# A helical minibinder against phospholipase C

The starting design is an 87-residue minibinder that lays two helices and their connecting loop across phospholipase C from the Terrabacteria group. All structures here are modeled, and every verdict on binding is a prediction drawn from them, not a measurement.

Target, possibly a single domain: MKARCGISIPPVAAALPDVIDMAVAADVEGLDLVGIQDHPYNAQFGDTFAVIGACLAATGRVSLYPGVANLPLRTPAMLAKQAATFDLLSGGRFELGLGAGAFESGVVAMGGPARKGRAALMAIAEGIAIIRAEWRPGQLVSVVGAEYTVQGTEGGPAPAHDIGIWLGAMGPHALDLIGSAADGWVAPLPNWMPWDQWAEANARIDAVARSVGRDPRTITRMAALPGVVSDRPLHPNPRGTDPIHGSPEEWAEIIFGLARNAGFDTFIYWPPGFDVDQVQRFARQVVPLARNLLGED

Starting binder: MIRRRIRKVERILEILEDIREELSEISELVIELSEELGEDDDDWGDFDDDDVSELKEQLQFMWWALDALEDAAEKLEEELEEEEEEE

A model of the two together, with the target as the first chain:
């Protein structure tokens, strides 16, 4: 399959025009994806879904996704409606990154539920079921679980395409849930989960997918790659915790290794600041080199 | 004058590299701490303690800021080198 490439952008409220400019740059340069980060408890950030709406309106080809939506603060039935609406408005350019809300105290401080461990995982699994049921028009939704009860509402609207539900996750039980029930993995930044753990994580997703009769190749694997495209030598990074600072060739070799040795198929650059030039360098210099190394066969 | 300014930018980049090395060590220590705390956790182990999560989030923003500063310094160096070549 052809590698997909994109960027991730924080929705900094003081810089919303810059956020839009970054999405437009990714679109113009022919990248595949723009992720808008979701940290609703951060007072400096605007609402991710409002920003996605503006980005979809300003772009024509790139797909937008929350990277990733905070489920505890965004109820599943409303997520389904918002996602379907963005997808309809854009002609099929929305994907749904979804997460358990790793910063529990921030969620609670905003009036959301306190969930950890098993409860957070059950909420994600139930959320996926509710969201998919809501996308089927003409059927009554009935999902009764430990964390959610959604009964008696009619599903709809249907999205314009089969929206992928991609989970942000780093622990073993959430990785298992990806293998059994999700459409992809949004791997965290390296300082949350170092590179040396990524191949094992993807292998775990593969094994669970096979155990439930799924083809693992249908599950998207998204690597988060912060850093700077520059001419400076690649910095030693023995566990893979640091952003990448290196030449386009060094970036492309890293992407190639992540594809061939770790099992990733989607590569999301996290540029410094709101630097459109870095988006352009990634798209024009890194991506073609990486695709050439991969053979695009 | 341009050459002297280029040398100042090069010194800034050297200092940023030193800071990057220290931040890299912090990143490794935070991962080690996260791993050690997870070993003692009986609750299914998918989530860091909130204080560790906050530390990781602040570290994420420190990396983002450091990358932005290095990028800006590299752009300034390129601009000064282009001006020198045009003279």
């Amino acid at each position: 399959m052809k590698a997909r490439c994109g960027i991730s952008i924080p929705p900094v409220a003081a810089a919303l025009p810059d956020v839009i400019d970054m999405a437009v740059a990714a679109d113009v340069e022919g990248l595949d994806l723009v992720g808008i980060q979701d940290h609703p408890y951060n007072a400096q950030f605007g609402d991710t879904f409002a920003v996605i709406g503006a980005c979809l309106a300003a772009t024509g080809r790139v797909s937008l996704y929350p990277g990733v939506a905070n489920l505890p603060l965004r109820t599943p039935a409303m997520l389904a409606k918002q996602a379907a609406t963005f997808d309809l408005l854009s002609g099929g350019r929305f994907e749904l990154g979804l997460g358990a809300g790793a910063f529990e105290s921030g969620v609670v401080a905003m009036g959301g539920p306190a969930r950890k461990g098993r409860a957070a995982l059950m909420a994600i699994a139930e959320g996926i079921a509710i969201i998919r049921a809501e996308w089927r028009p003409g059927q009554l939704v009935s999902v009764v679980g430990a964390e959610y009860t959604v009964q008696g509402t009619e599903g709809g609207p249907a999205p314009a395409h089969d929206i992928g539900i991609w989970l942000g996750a780093m622990g073993p039980h959430a990785l298992d849930l990806i293998g059994s029930a999700a459409d992809g993995w949004v791997a965290p930044l390296p300082n949350w989960m170092p590179w040396d753990q990524w191949a094992e994580a993807n292998a775990r997703i593969d094994a669970v997918a096979r155990s439930v009769g799924r083809d693992p190749r249908t599950i998207t694997r998204m690597a988060a790659l912060p850093g700077v495209v520059s001419d400076r030598p690649l910095h030693p990074n023995p566990r893979g915790t640091d952003p990448i600072h290196g030449s386009p060739e060094e970036w492309a070799e890293i992407i190639f290794g992540l594809a061939r040795n770790a099992g990733f198929d989607t590569f999301i650059y996290w540029p410094p600041g709101f630097d459109v030039d870095q988006v352009q360098r990634f798209a024009r210099q890194v991506v073609p080199l990486a695709r050439n190394l991969l053979g695009e066969d | 004058m341009i050459r002297r300014r280029i040398r100042k930018v090069e010194r800034i980049l050297e200092i940023l590299e030193d800071i990057r090395e220290e931040l890299s060590e912090i990143s490794e220590l935070v991962i080690e701490l996260s791993e050690e705390l997870g070993e003692d956790d009986d609750d299914w182990g998918d989530f860091d303690d909130d204080d560790v999560s906050e530390l990781k989030e602040q570290l994420q923003f420190m990396w983002w800021a450091l990358d932005a500063l290095e990028d800006a310094a590299e752009k300034l160096e390129e601009e000064l080198e282009e001006e020198e070549e045009e003279e």

Helix 1 runs past the target's H235, D242 and P194, and the loop rests beside target H173. Helix 2 stretches from target F103 and W192 to V228 and P272. Each variant is made from, and compared with, the best design so far, called the baseline.

## Helix 2 and the connecting loop

With W64F and E78R, the design is predicted to bind better. The binder's tryptophan lies against target P10, P272, G273 and F274 and hydrogen-bonds to the P271 backbone, whereas phenylalanine settles against target W270. This aromatic pairing may explain the gain, since the new arginine sits near a like charge, target R281, but neither mutation is tested alone. Both enter the baseline.

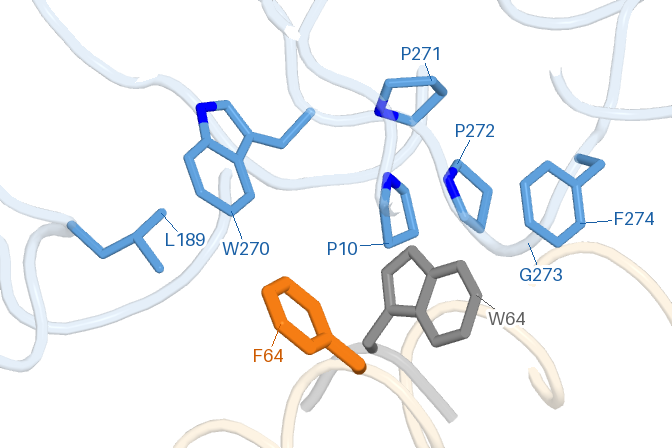
W64F among target P10, L189 and W270 to F274, with the old side chain gray, the new one orange and target residues blue. The close-ups each come from a single predicted structure, whose polar contacts are dashed; a bond that most other predictions lack is treated as absent in the text.

W44D with D48E leaves predicted affinity about level. Aspartate gives up the tryptophan's contacts with target R118, L121 and H173, while the longer glutamate reaches target M170. Either the loop tryptophan contributes little or the new contact compensates. The baseline stays.

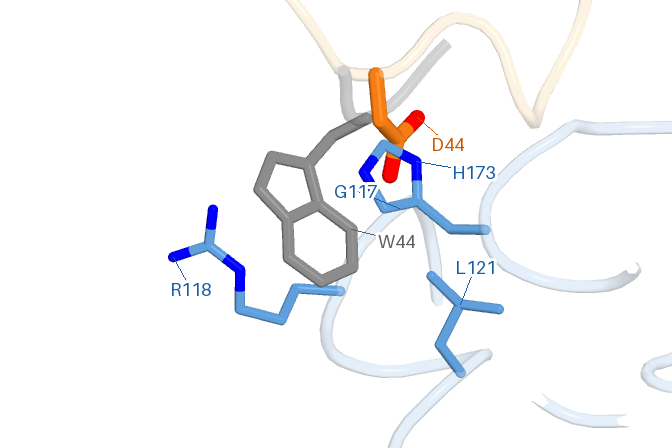
W44D beside target G117, R118, L121 and H173.

The variant E32Y, K56M and R78F is predicted to bind far worse and is dropped. It cannot be placed reliably on the target, so there are no new contacts to interpret. In the baseline, binder K56 lies along target W192 and hydrogen-bonds to its backbone. A methionine side chain cannot donate such a bond, which is one possible cause.

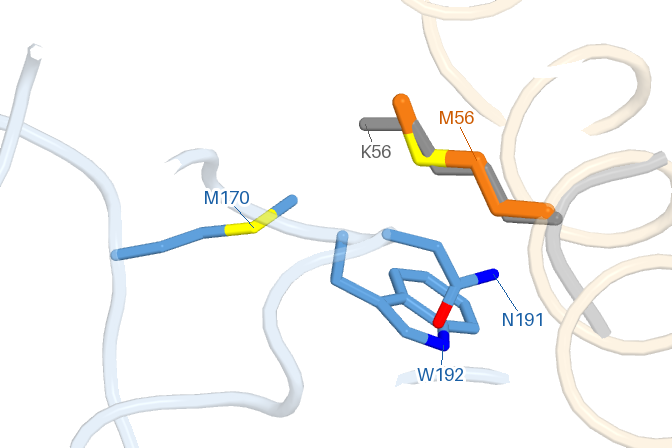
K56M laid onto the baseline's pose, near target M170, N191 and W192.

## The surface around target W192 and F103

Predicted affinity falls sharply with I31S, W44D and W63L, and none is kept. Serine loses most of the isoleucine's nonpolar contact with target W192 and P194. Leucine at binder position 63 retains target P243 but exchanges D242 for N191. Because W44D is tolerated alongside D48E, the smaller side chains at 31 and 63 are the likelier causes.

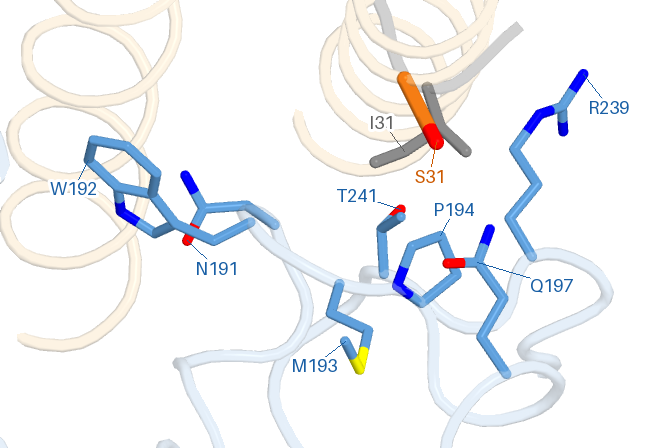
I31S with target N191 to P194, Q197, R239 and T241.

Combining S53T, E57M and D71N raises predicted affinity. Threonine keeps the serine's contacts with target F103 and W192, and methionine rests on these rings, which glutamate only grazes. Binder D71 sits close to the negatively charged target D275, whereas neutral asparagine hydrogen-bonds to both D275 and Q278. Better cover for the rings and relief of repulsion are both plausible contributions. All three mutations carry forward.

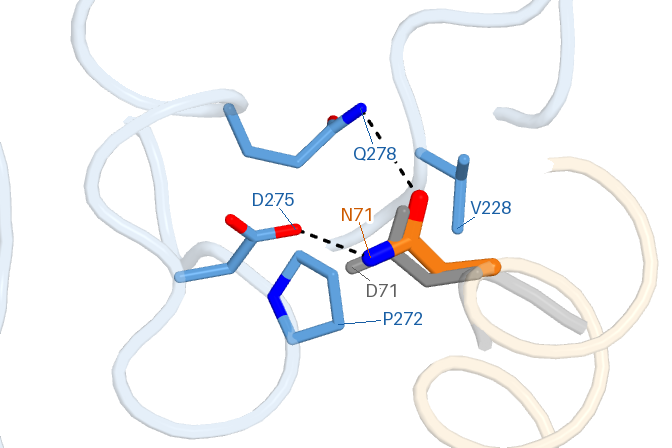
D71N among target V228, P272, D275 and Q278.

S27H, I31F and A68I give a variant predicted to bind worse. Each larger side chain adds contact: histidine hydrogen-bonds to target N191 and T241, phenylalanine reaches the same pair, and isoleucine meets target P272 and G273. However, hydrogen bonds from binder E35 to target Q197 and from binder K56 to target W192 disappear. The added bulk may unsettle its neighbors, and the baseline stands.

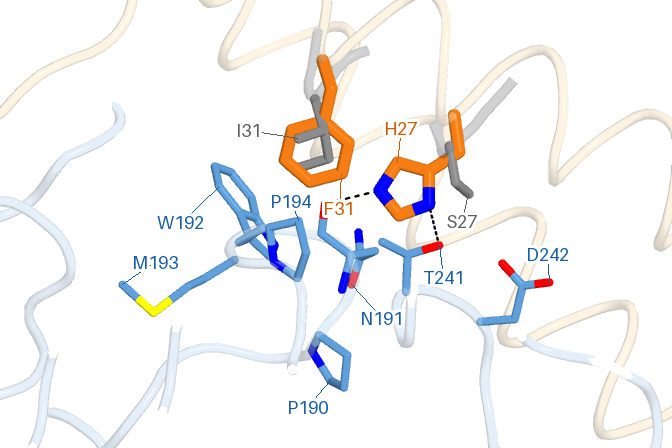
I31F and S27H beside target P190 to P194, T241 and D242.

D49N and D50E make little difference to predicted binding and are not adopted. Binder position 49 has almost no contact in either form. Glutamate at 50 loses the aspartate's hydrogen bond to the target E104 backbone but preserves those to S105, which may be enough.

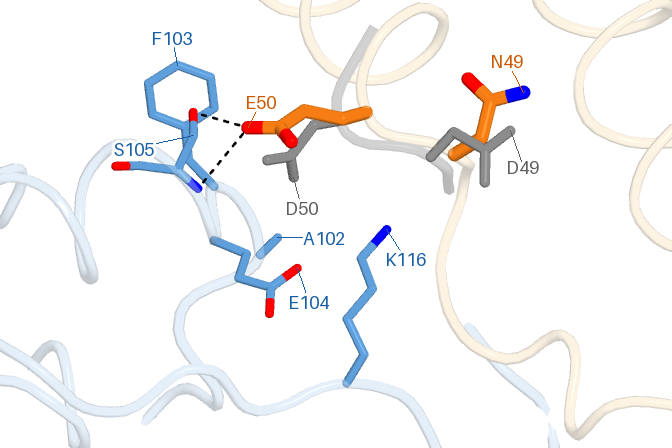
D50E and D49N near target A102 to S105 and K116.

With S24L, E28V and F47L, predicted affinity falls steeply, so the baseline is retained. Leucine at 24 cannot form the serine's hydrogen bond to target D242, and position 28 remains marginal. Binder F47 nestles among target A100, G117, A120 and L121, while its replacement contacts A102 instead. Losing the aromatic fit, the hydrogen bond or both could account for the drop.

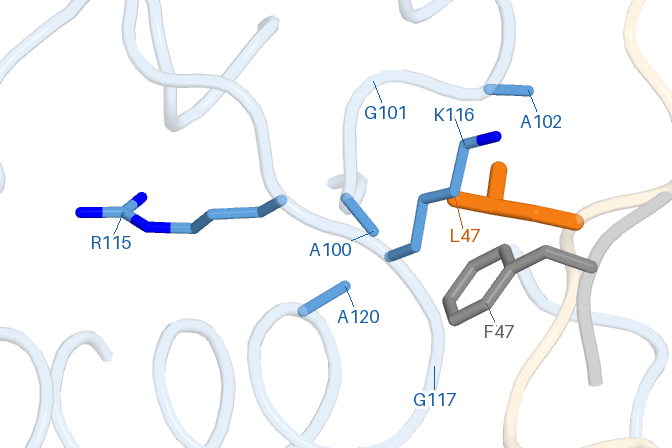
F47L with target A100 to A102, R115 to G117 and A120.

## The surface around target V228 and H245

Predicted binding is essentially unchanged by D43N, D67F and E70D. Phenylalanine extends the contacts of position 67 to target P226 and P272, and the aspartate at 70 forms a salt bridge with target R232. Meanwhile, binder position 43 loses its backbone hydrogen bond to target H173. Gains and losses may cancel, and the mutations are set aside.

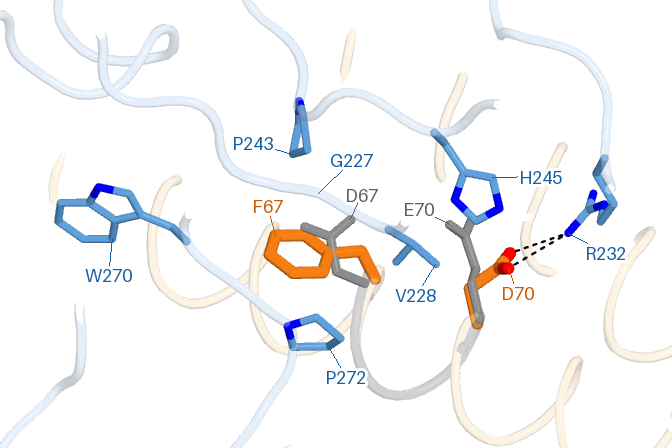
D67F and E70D among target G227, V228, R232, P243, H245 and P272.

The variant carrying E32R, L66D and E70Q is predicted to bind better and becomes the baseline. Glutamine at 70 loses the glutamate's hydrogen bond to target H245 but stays against that ring and adds target V228. A neutral amide may suit this partly nonpolar spot. Binder R32 has no lasting contact and D66 only brushes target H245, so the contacts do not clearly explain the gain.

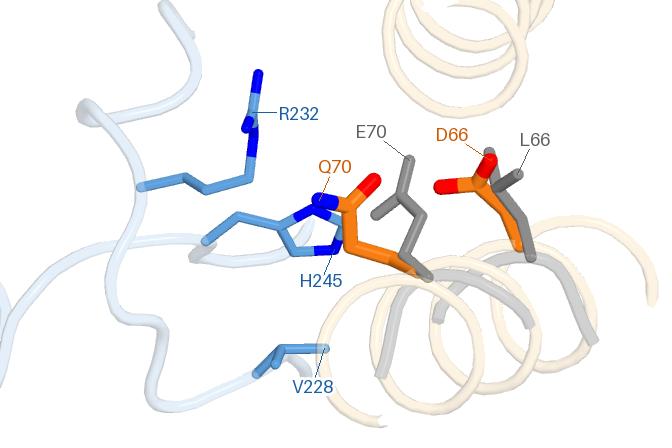
E70Q and L66D beside target V228, R232 and H245.

W63L, D67V and E87L lower predicted affinity and are discarded. Leucine at 63 again loses target D242. Valine at 67 gains target P272 but gives up V228 and the hydrogen bond to H245, while binder position 87 stays off the interface. Both variants containing W63L fare worse, suggesting that the broad tryptophan ring is useful.

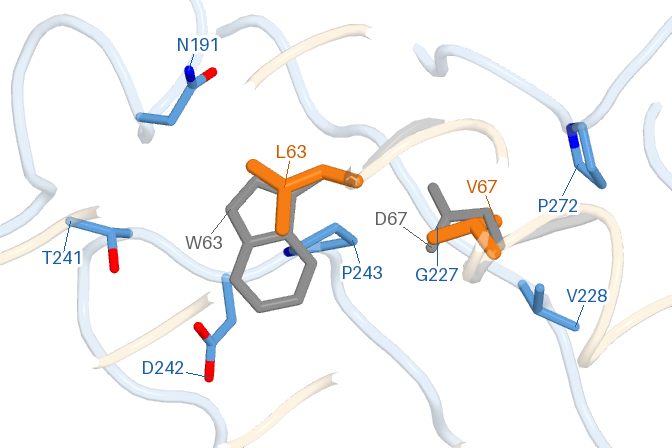
D67V and W63L with target N191, G227, V228, D242, P243 and P272.

## Polar contacts from the center to the rim

Predicted affinity holds roughly steady with Q60E and E77N. Glutamate, similar in shape to glutamine, keeps the contact with target L189 and the hydrogen bond to W192. Asparagine at 77 loses the salt bridge to target R232, apparently at little cost. The baseline is unchanged.

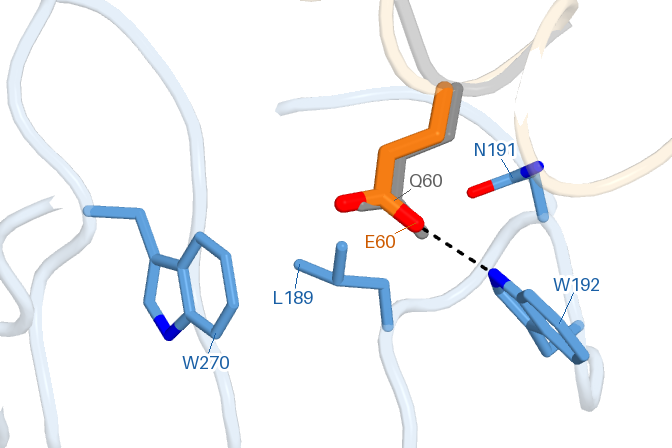
Q60E among target L189, N191, W192 and W270.

Pairing E28D with E77N yields about the same predicted binding, and neither is kept. The shorter aspartate still touches target R239 but no longer forms a salt bridge. The bridge from position 77 goes too, although binder E10 now pairs with target R232. These ion pairs seem dispensable or replaceable, as exposed ones often are.

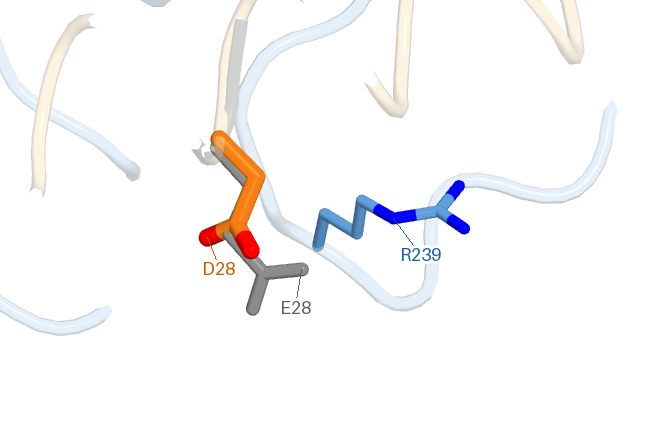
E28D beside target R239.

## The loop and the start of helix 2

With D46N, D50T and E54Q, the design is predicted to bind worse. In the baseline, binder D46 hydrogen-bonds to the backbone of target H173 and A174, and binder D50 to that of target E104 and S105. The replacements lose these bonds, position 54 leaves target F103, and the whole binder shifts. Carboxylates readily accept hydrogen bonds from backbone NH groups, so the aspartates probably help hold the pose. The baseline keeps its original residues.

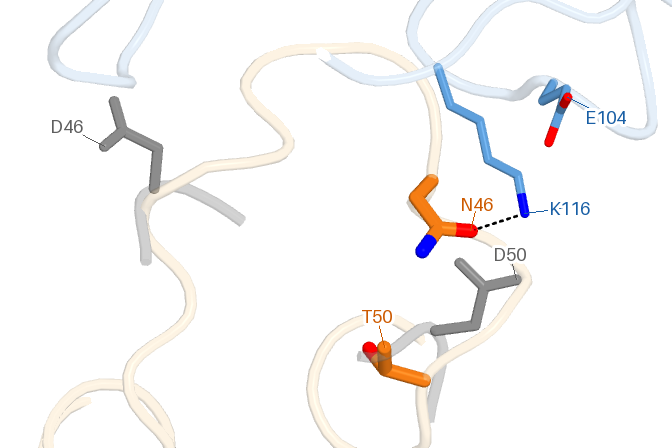
D46N and D50T near target E104 and K116, with the baseline binder laid onto the variant's pose.

Predicted affinity falls with I31E, W44D and T53I, and they are not carried forward. Isoleucine at 53 keeps target F103 and W192 and adds A102. Glutamate at 31, however, loses target P194, and aspartate at 44 retains only target H173. Serine, phenylalanine and glutamate at 31 all appear in poorer variants, hinting that a medium-sized nonpolar side chain fits best, though none is tested alone.

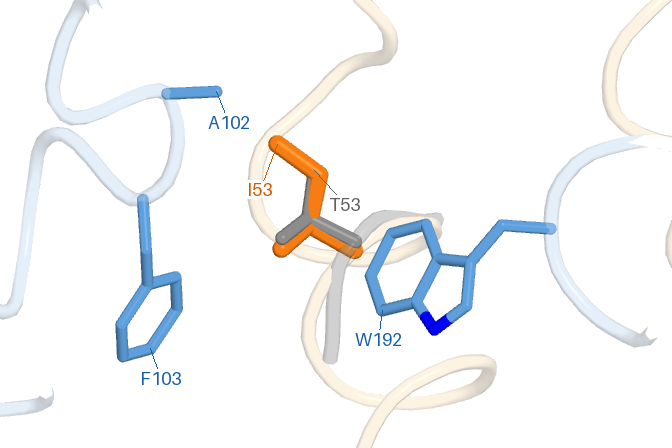
T53I against target A102, F103 and W192.

## What the target asks of a binder

The best design combines W64F, E78R, S53T, E57M, D71N, E32R, L66D and E70Q. It is predicted to bind far better than the start, with a confidently modeled interface.

Final binder: MIRRRIRKVERILEILEDIREELSEISELVIRLSEELGEDDDDWGDFDDDDVTELKMQLQFMWFADDALQNAAEKLERELEEEEEEE

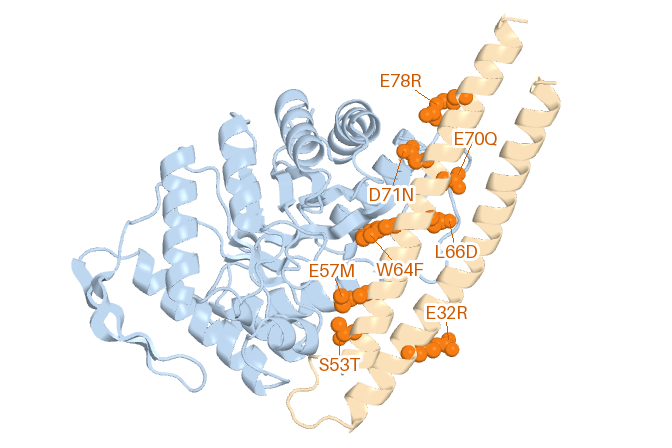
The final complex, with the target pale blue, the binder pale orange and side chains that differ from the start as orange spheres.

Because the mutations come in groups, preferences at single positions are inferences. The predictions favor nonpolar side chains fitted to the target's rings and hydrophobic patches: binder F64 on target W270, M57 on target F103 and W192, W63 on target P243, I31 on target P194, and F47 by target A100 and A120.

They also favor well-placed hydrogen bonds from binder S24, D46, D50 and K56, with neutral amides at 70 and 71, the latter facing target D275. Binder position 77 appears forgiving, and 50 and 60 accept glutamate. The predictions argue against an acid facing target D275, smaller residues at 47 or 63, extra bulk around 27 and 31, and removing the carboxylates at 46 and 50 together.